# Side-chain swaps in a minibinder against uroporphyrin-III methyltransferase

The target is uroporphyrin-III methyltransferase from Alphaproteobacteria.

Target sequence: MSASVCDIHLCRAHDIKAGVRPTGARLLVDRLWPRGISKTDLPLDAWLKDVAPSPALRIWYGHDPAKWAEFGTRYRAELRDNPGAVESALAWCRRGPASLIYAAKDRLHTHALVLRDHLAETLAKEYAQ

Starting binder sequence: PKEIAKEIKKILFEIIKYLVENIDEDLEKIYEKLYSFLNYFEEKNGLLDEDDEDFDDFVEKYS

Folding the sequences together gives this model.
Amino acid sequence: MSASVCDIHLCRAHDIKAGVRPTGARLLVDRLWPRGISKTDLPLDAWLKDVAPSPALRIWYGHDPAKWAEFGTRYRAELRDNPGAVESALAWCRRGPASLIYAAKDRLHTHALVLRDHLAETLAKEYAQ
Amino acid sequence: PKEIAKEIKKILFEIIKYLVENIDEDLEKIYEKLYSFLNYFEEKNGLLDEDDEDFDDFVEKYS
């Protein structure tokens, strides 16, 4: 039960094209389709565009690692203000393992890390109530 | 046919680069539409496996 609630993985889209098989439900969490990847390269259970960072936040961030800490703060605020989009992702996570699919080259500074932590925290709070 | 598609792709690259260099909230929706069309166009014309690293790196900042 607890392991199911925290069984959220990250997988880069280009690794899937290269043959990596993601665990569980396949959830694309980028607003934009990954470059160089056809629809058949990336079979999805859902494309959750609305859970991705806003265009304004994405433009400001510019994938600049120096901004990562503040990006995390701002993106968590967006997630708190967008419960409908978060619920779409949570619905998949409650059903079993899920993989959040992202395209960013910097695997250590992808918004998917922040989203995974937010989803896991939200599920943990639900479970404790 | 394929060579014509490659020339169209080069034109799309230049337009998208311009949008990225001038990006703001007003241009974001235009950028997203052209970005989506580029991906569609590349897939339809067998161009997804082209070496576009310079372009892809250029737009990564705003993807």
């Amino acid at each position: 039960m607890s392991a199911s609630v925290c069984d959220i993985h990250l997988c880069r889209a280009h690794d899937i094209k290269a043959g990596v098989r993601p665990t569980g439900a396949r959830l694309l969490v980028d607003r934009l389709w990954p470059r160089g990847i056809s629809k058949t390269d990336l079979p999805l259970d859902a494309w959750l565009k609305d859970v991705a960072p806003s265009p304004a936040l994405r433009i400001w961030y510019g994938h600049d690692p120096a901004k990562w800490a503040e990006f995390g703060t701002r993106y968590r605020a967006e997630l708190r203000d967008n419960p409908g989009a978060v619920e779409s992702a949570l619905a998949w996570c409650r059903r079993g393992p899920a993989s959040l699919i992202y395209a960013a080259k910097d695997r250590l500074h992808t918004h998917a890390l922040v989203l995974r932590d937010h989803l896991a925290e939200t599920l943990a709070k639900e479970y404790a109530q | 046919p394929k060579e014509i598609a490659k020339e169209i792709k080069k034109i799309l690259f230049e337009i998208i680069k311009y949008l990225v260099e001038n990006i703001d909230e007003d241009l974001e929706k235009i950028y997203e539409k052209l970005y989506s069309f580029l991906n569609y166009f590349e897939e339809k014309n067998g161009l997804l496996d082209e070496d576009d690293e310079d372009f892809d790196d250029f737009v990564e900042k705003y993807s």

All structures and binding changes here are computed, and none is confirmed by measurement.

## The binder's loops and C-terminal end

Trial 1 swaps binder Glu43 to Asn, Leu48 to Ala and Glu60 to Leu, which is predicted to strongly disfavor complex formation relative to the starting sequence. The shorter residues at 43 and 48 give up packing around target Gly36 and Ser38. Leu60 trades hydrogen bonds with target His63 and Lys105 for packing against target Arg31, Leu32 and Arg58, and the binder shifts.

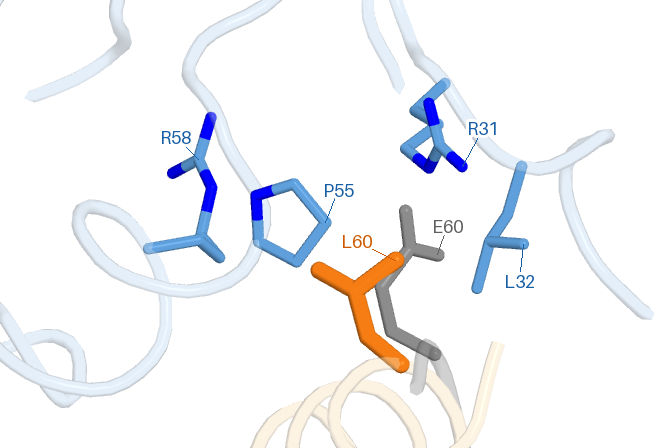
Glu60 to Leu near target Arg31, Leu32 and Arg58, with the old side chain gray (overlaid on the new pose), the new one orange and target residues blue. Throughout, dashed lines are the polar contacts of just the one model drawn; a bond that most other predictions lack is treated as absent in the text.

Should the binder carry Ile23 to Leu and Ser63 to Asn, as in trial 2, its predicted affinity rises. Leu23 keeps the contact with target Ile59. Asn63 retains the backbone hydrogen bond to target His63 and also reaches target Leu32, a possible source of the gain. This variant becomes the parent sequence, the best so far, on which further swaps are made.

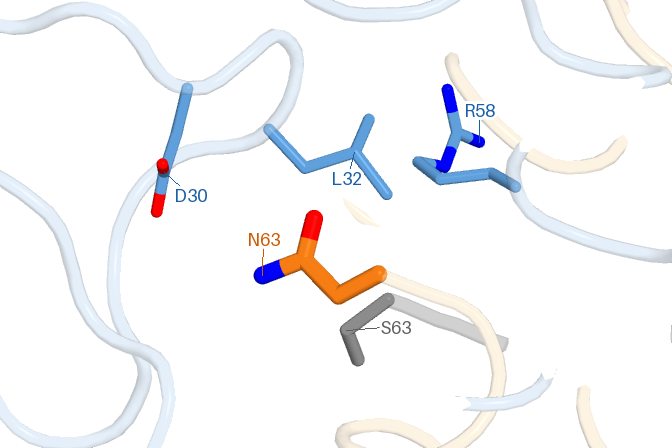
Ser63 to Asn near target Asp30, Leu32 and Arg58.

In trial 3, Phe13 to Glu, Tyr31 to Gln and Leu48 to Tyr yield a binder predicted to grip far less firmly than the parent sequence. Gln31 only grazes target Leu32, where the ring had rested, and Glu13 loses a faint contact with target Arg35. Tyr48 keeps target Gly36 but releases Ser38. Uncovering the target's nonpolar Leu32 may contribute.

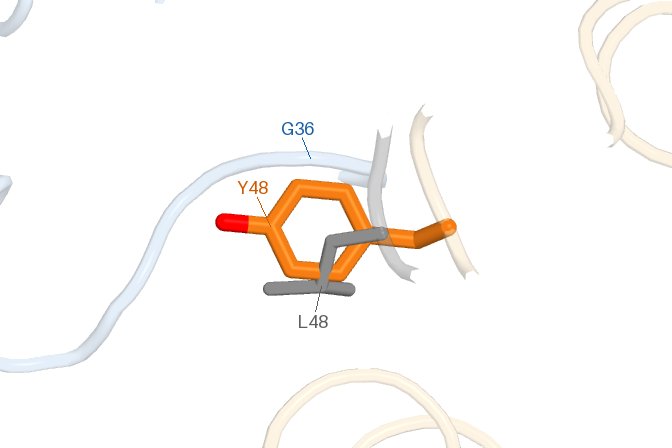
Leu48 to Tyr, overlaid beside target Gly36.

Trial 4 swaps Glu43 to Ala and Lys61 to Leu. Judged against the parent sequence, the modelled hold is much looser. Alanine appears too short to reach target Ser38, while position 61 moves its contact from target Gly62 to His63.

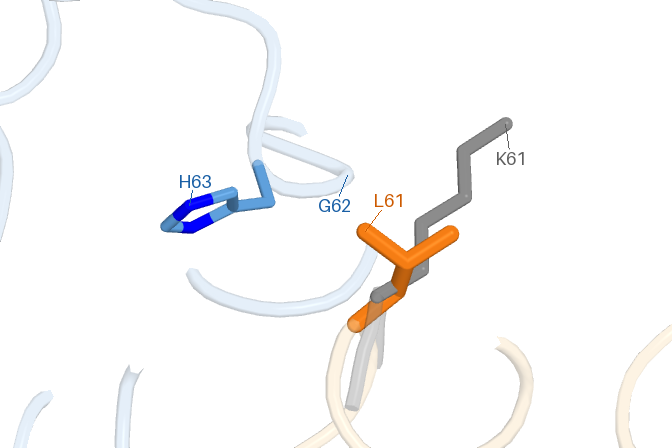
Lys61 to Leu near target Gly62 and His63.

Consider Phe55 to Pro with Asn63 to Gln, trial 5. Predicted affinity drops far below that of the parent sequence. Proline removes the ring lying against target Arg35 and probably distorts the binder's third helix. Gln63 loses target Leu32 and His63, and the binder changes position.

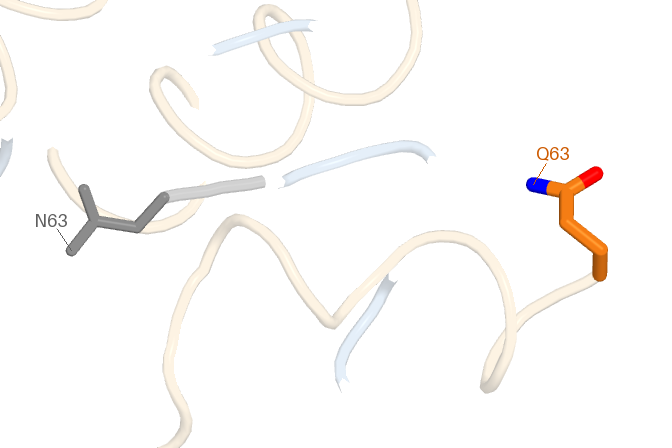
Asn63 to Gln, overlaid, with no target residue near enough to draw.

## The surface around target Arg31 and Arg35

Trial 6, Glu32 to Arg with Asp56 to Val, is computed to be strongly destabilizing for binding relative to the parent sequence. Both acids had formed salt bridges with target arginines. Arg32 now places a positive charge beside target Arg31, and Val56 cannot pair with target Arg35, so poorer charge matching is a likely cause.

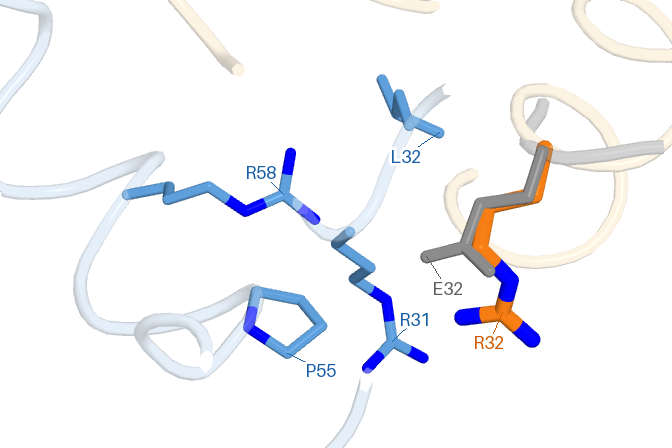
Glu32 to Arg near target Arg31, Leu32 and Arg58.

Trial 7 swaps Leu23, Leu38 and Phe55 each to Val, which is predicted to strongly disfavor the complex relative to the parent sequence. Val23 no longer reaches target Ile59, and Val55 merely brushes target Arg35, as position 38 does before and after. Valine's short reach and modest helix propensity may both matter.

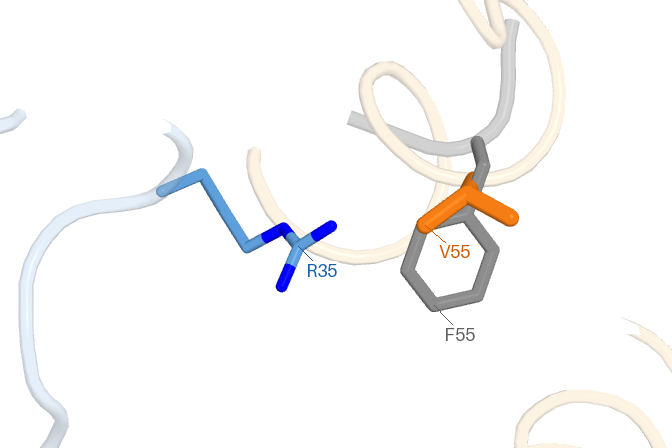
Phe55 to Val beside target Arg35.

Should the parent sequence take Glu32 to Tyr and Val59 to Trp, as in trial 8, its expected affinity falls sharply. Tyr32 still lies against target Arg31 and Leu32 but forms no salt bridge. Trp59 makes fuller contact with target Arg35 while binder Asp56 loses its bridge there, suggesting that added bulk does not replace these charge pairs.

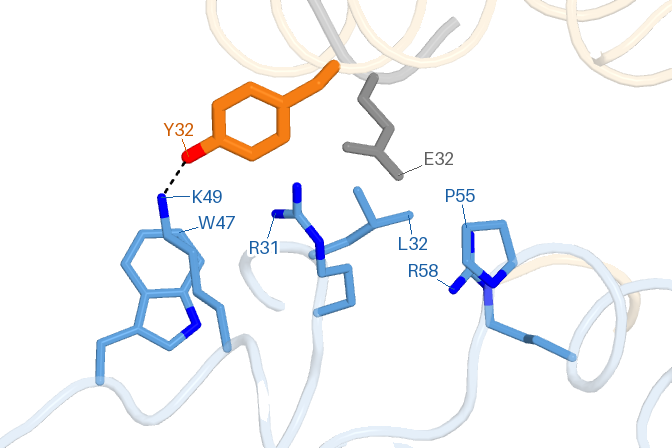
Glu32 to Tyr near target Arg31, Leu32 and Arg58.

In trial 9, Glu32 to Gln and Asp49 to Lys yield a much weaker modelled grip than the parent sequence has. Glutamine, similar in size to glutamate but neutral, keeps target Leu32 and loses Arg31. This points to a need for the charge, although Lys49 also gives up a salt bridge, with target Lys17.

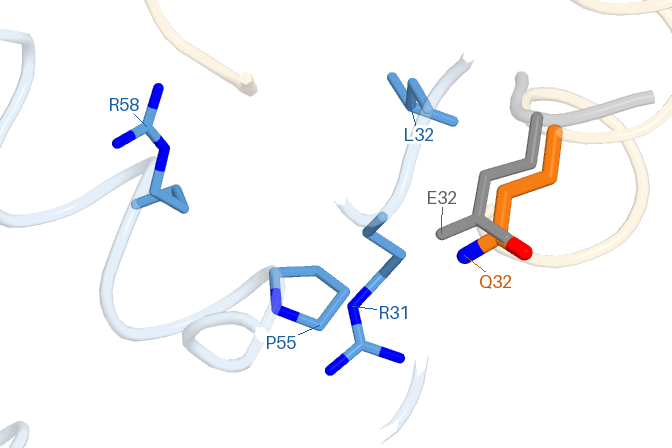
Glu32 to Gln near target Arg31, Leu32 and Arg58.

## The target helix bearing Pro55 and Ile59

Trial 10 swaps Glu28 to Met and Leu48 to Tyr. Judged against the parent sequence, the predicted hold is about the same. Met28 stays against target Pro55 without the salt bridge to target Arg58, and Tyr48 keeps target Ser38 but not Gly36. That bridge seems dispensable, and Tyr48 alone is unlikely to explain trial 3.

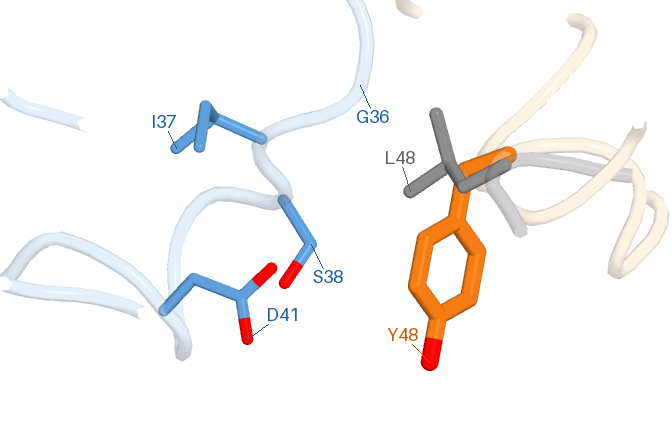
Leu48 to Tyr near target Gly36, Ile37 and Ser38.

Consider Glu28 to Val with Asp54 to Glu, trial 11. Relative to the parent sequence, computed affinity is raised. Val28 gives up the bridge to target Arg58 and sits against both Pro55 and Ile59 of the target, while binder Tyr62 gains packing with target Leu32 and Arg58. Position 54 has no lasting contact in either form, so a better nonpolar fit is the likelier explanation. Both swaps enter the parent sequence.

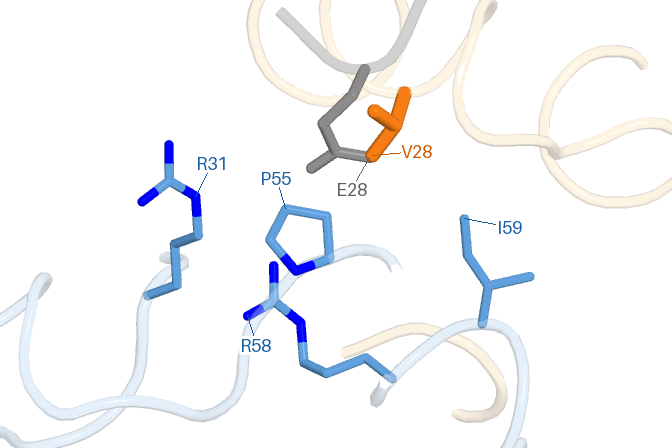
Glu28 to Val near target Pro55, Arg58 and Ile59.

Trial 12, Val28 to Tyr with Glu60 to Asp, is predicted to destabilize binding relative to the new parent sequence. Tyr28 gains a hydrogen bond to target Arg58 but leaves target Ile59. Asp60 keeps the bond to the backbone of target Lys105 and adds one to target His63. These gains may be outweighed by losses elsewhere, including binder Glu32's bridge to target Arg58.

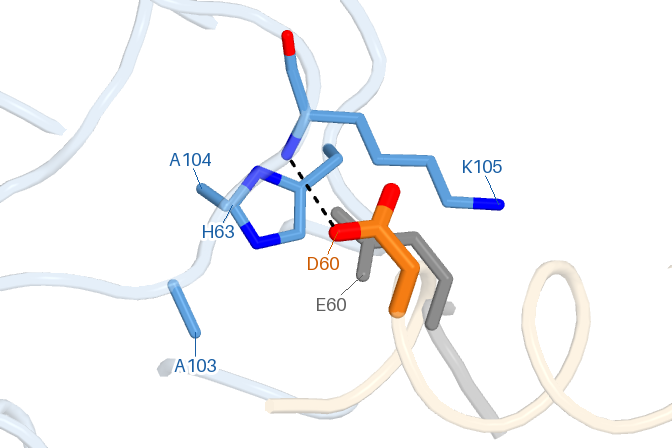
Glu60 to Asp near target His63 and Lys105.

Trial 13 swaps Asp24 to Met, Glu60 to Gln and Tyr62 to Gln, which is expected to strongly disfavor complex formation relative to the parent sequence. Asp24 had only skimmed target Ile59 and Glu60 had bonded to target Lys105, while Tyr62 had covered target Leu32, Pro55, Arg58 and Ile59. Losing that ring may be costly, but the variant cannot be placed reliably, so its contacts are unknown.

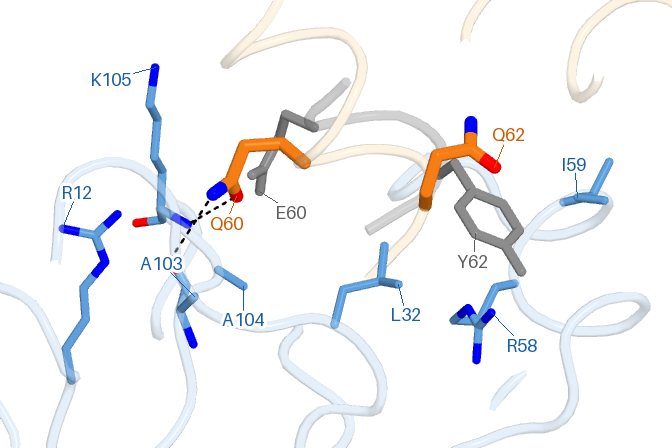
Glu60 to Gln and Tyr62 to Gln, with target Leu32, Arg58, Ile59 and Lys105.

Should the parent sequence carry Asp24 to Trp and Tyr62 to Trp, as in trial 14, its predicted affinity falls steeply. Trp24 finds no stable partner. Of tyrosine's contacts, Trp62 keeps only target Ile59, and the hydrogen bond to target Arg58 disappears. The site seems to suit tyrosine's shape and hydroxyl better than a larger ring.

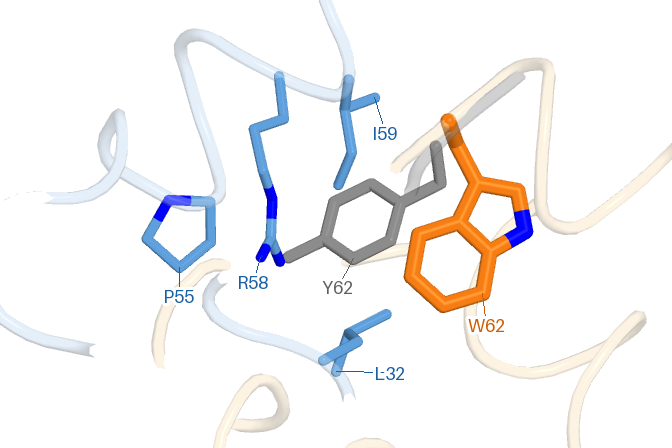
Tyr62 to Trp near target Leu32, Pro55, Arg58 and Ile59.

## The binder's central helix and its surroundings

In trial 15, Tyr35 to Ile and Tyr62 to Gly yield a binder modelled to grip far less firmly than the parent sequence. Ile35 retains target Leu32 but loses target Arg35 and the hydrogen bond to the backbone of target Trp33. Gly62 makes no lasting contact, and the binder moves, plausibly because two anchoring rings are gone.

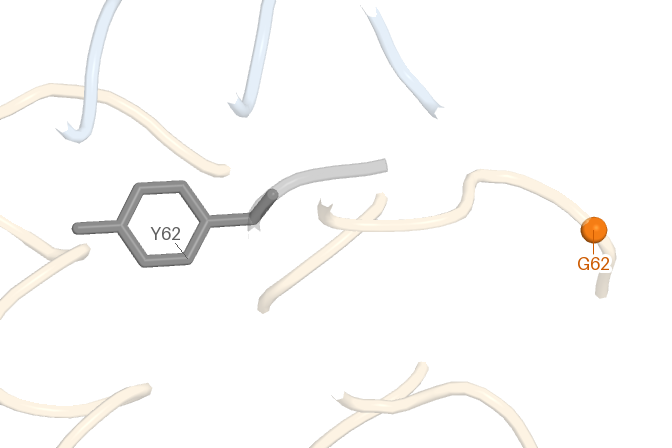
Tyr62 to Gly, overlaid, with no target residue near enough to draw.

Trial 16 swaps Asp24 to Phe and Glu32 to Lys. Judged against the parent sequence, the predicted hold is far looser. No dependable bound arrangement emerges. Asp24 had been marginal, whereas Glu32 had bridged target Arg31 and Arg58, so repulsion of the lysine is a reasonable inference.

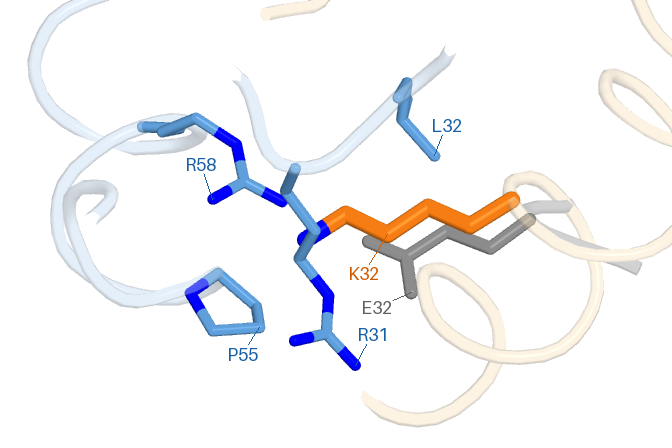
Glu32 to Lys, laid onto the earlier pose near target Arg31 and Arg58.

Consider Glu43 to Leu, Leu48 to Ser and Glu60 to Leu, trial 17. Computed affinity is greatly lowered relative to the parent sequence. Leu43 meets target Gly36 but abandons target Ser38 and a hydrogen bond to the backbone of target Lys39. Ser48 scarcely reaches the target, and Leu60 touches target Lys105 without the former hydrogen bond. As in trial 1, lost polar bonds and a small residue at 48 may share the blame.

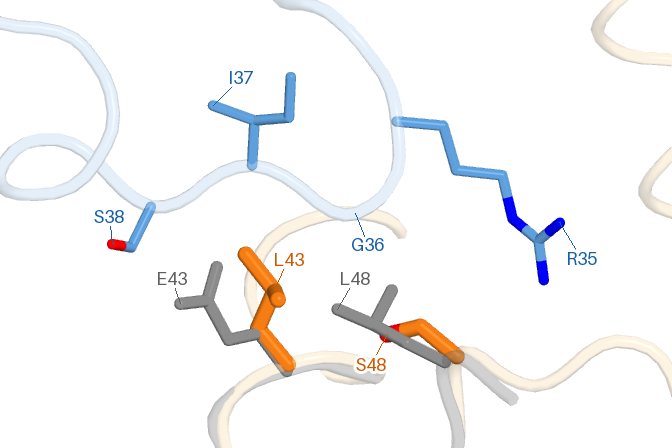
Glu43 to Leu and Leu48 to Ser, overlaid near target Arg35, Gly36, Ile37 and Ser38.

Trial 18, combining Glu21 to Lys, Lys44 to Glu and Asp51 to Pro, is predicted to stabilize binding relative to the parent sequence. None of these positions steadily touches the target before or after, so their contacts do not explain the result. Elsewhere, binder Val20 and Leu23 gain target Ile59 and Ala56, respectively, while binder Asp49 and Asp52 lose their salt bridges and Glu60 its bond to target Lys105. All three swaps are kept.

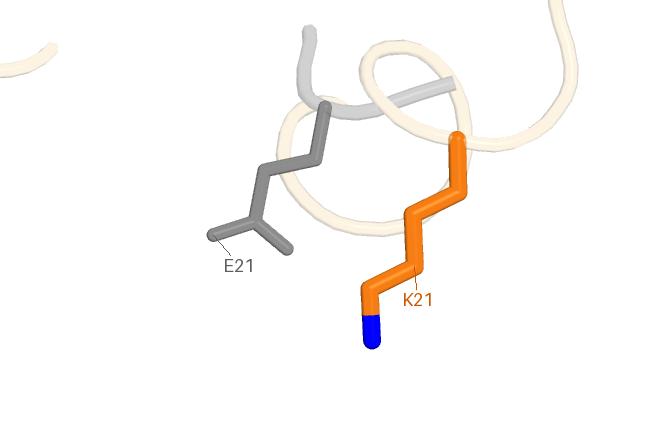
Glu21 to Lys, overlaid, with no target residue near enough to draw.

## The whole interface

The best design comes from trial 18 and carries Glu21 to Lys, Ile23 to Leu, Glu28 to Val, Lys44 to Glu, Asp51 to Pro, Asp54 to Glu and Ser63 to Asn. It is predicted to bind far better than the starting sequence, through a confidently modelled interface.

Final binder sequence: PKEIAKEIKKILFEIIKYLVKNLDEDLVKIYEKLYSFLNYFEEENGLLDEPDEEFDDFVEKYN

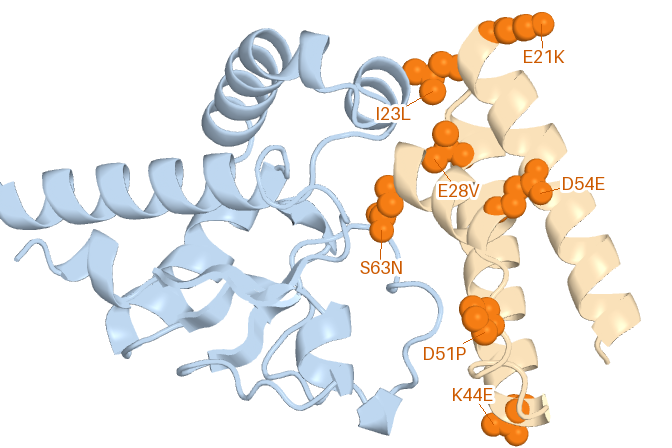
The final complex, with the target pale blue, the binder pale orange and side chains that differ from the start as orange spheres.

Because swaps always come in groups, preferences at single positions are inferred. The predictions favor acids facing the target's basic residues: binder Glu32 at target Arg31 and Arg58, binder Glu42 and Asp56 at target Arg35, and binder Asp57 at target Lys105. Salt bridges from binder positions 28, 49 and 52 appear dispensable.

They also favor rings, with binder Tyr35 and Phe55 against target Arg35 and binder Tyr62 by target Arg58 and Ile59. The binder's aliphatic Val20, Leu23 and Val28 suit the target's Pro55, Ala56 and Ile59 patch. Binder Glu43 and Leu48 cover target Gly36 and Ser38, and binder Asn63 fits beside target Leu32.

The predictions argue against a neutral or positive residue at binder position 32, replacing the rings at 35, 55 or 62, removing the acids at 43, 56 or 60, and shortening the side chains at 23 or 48.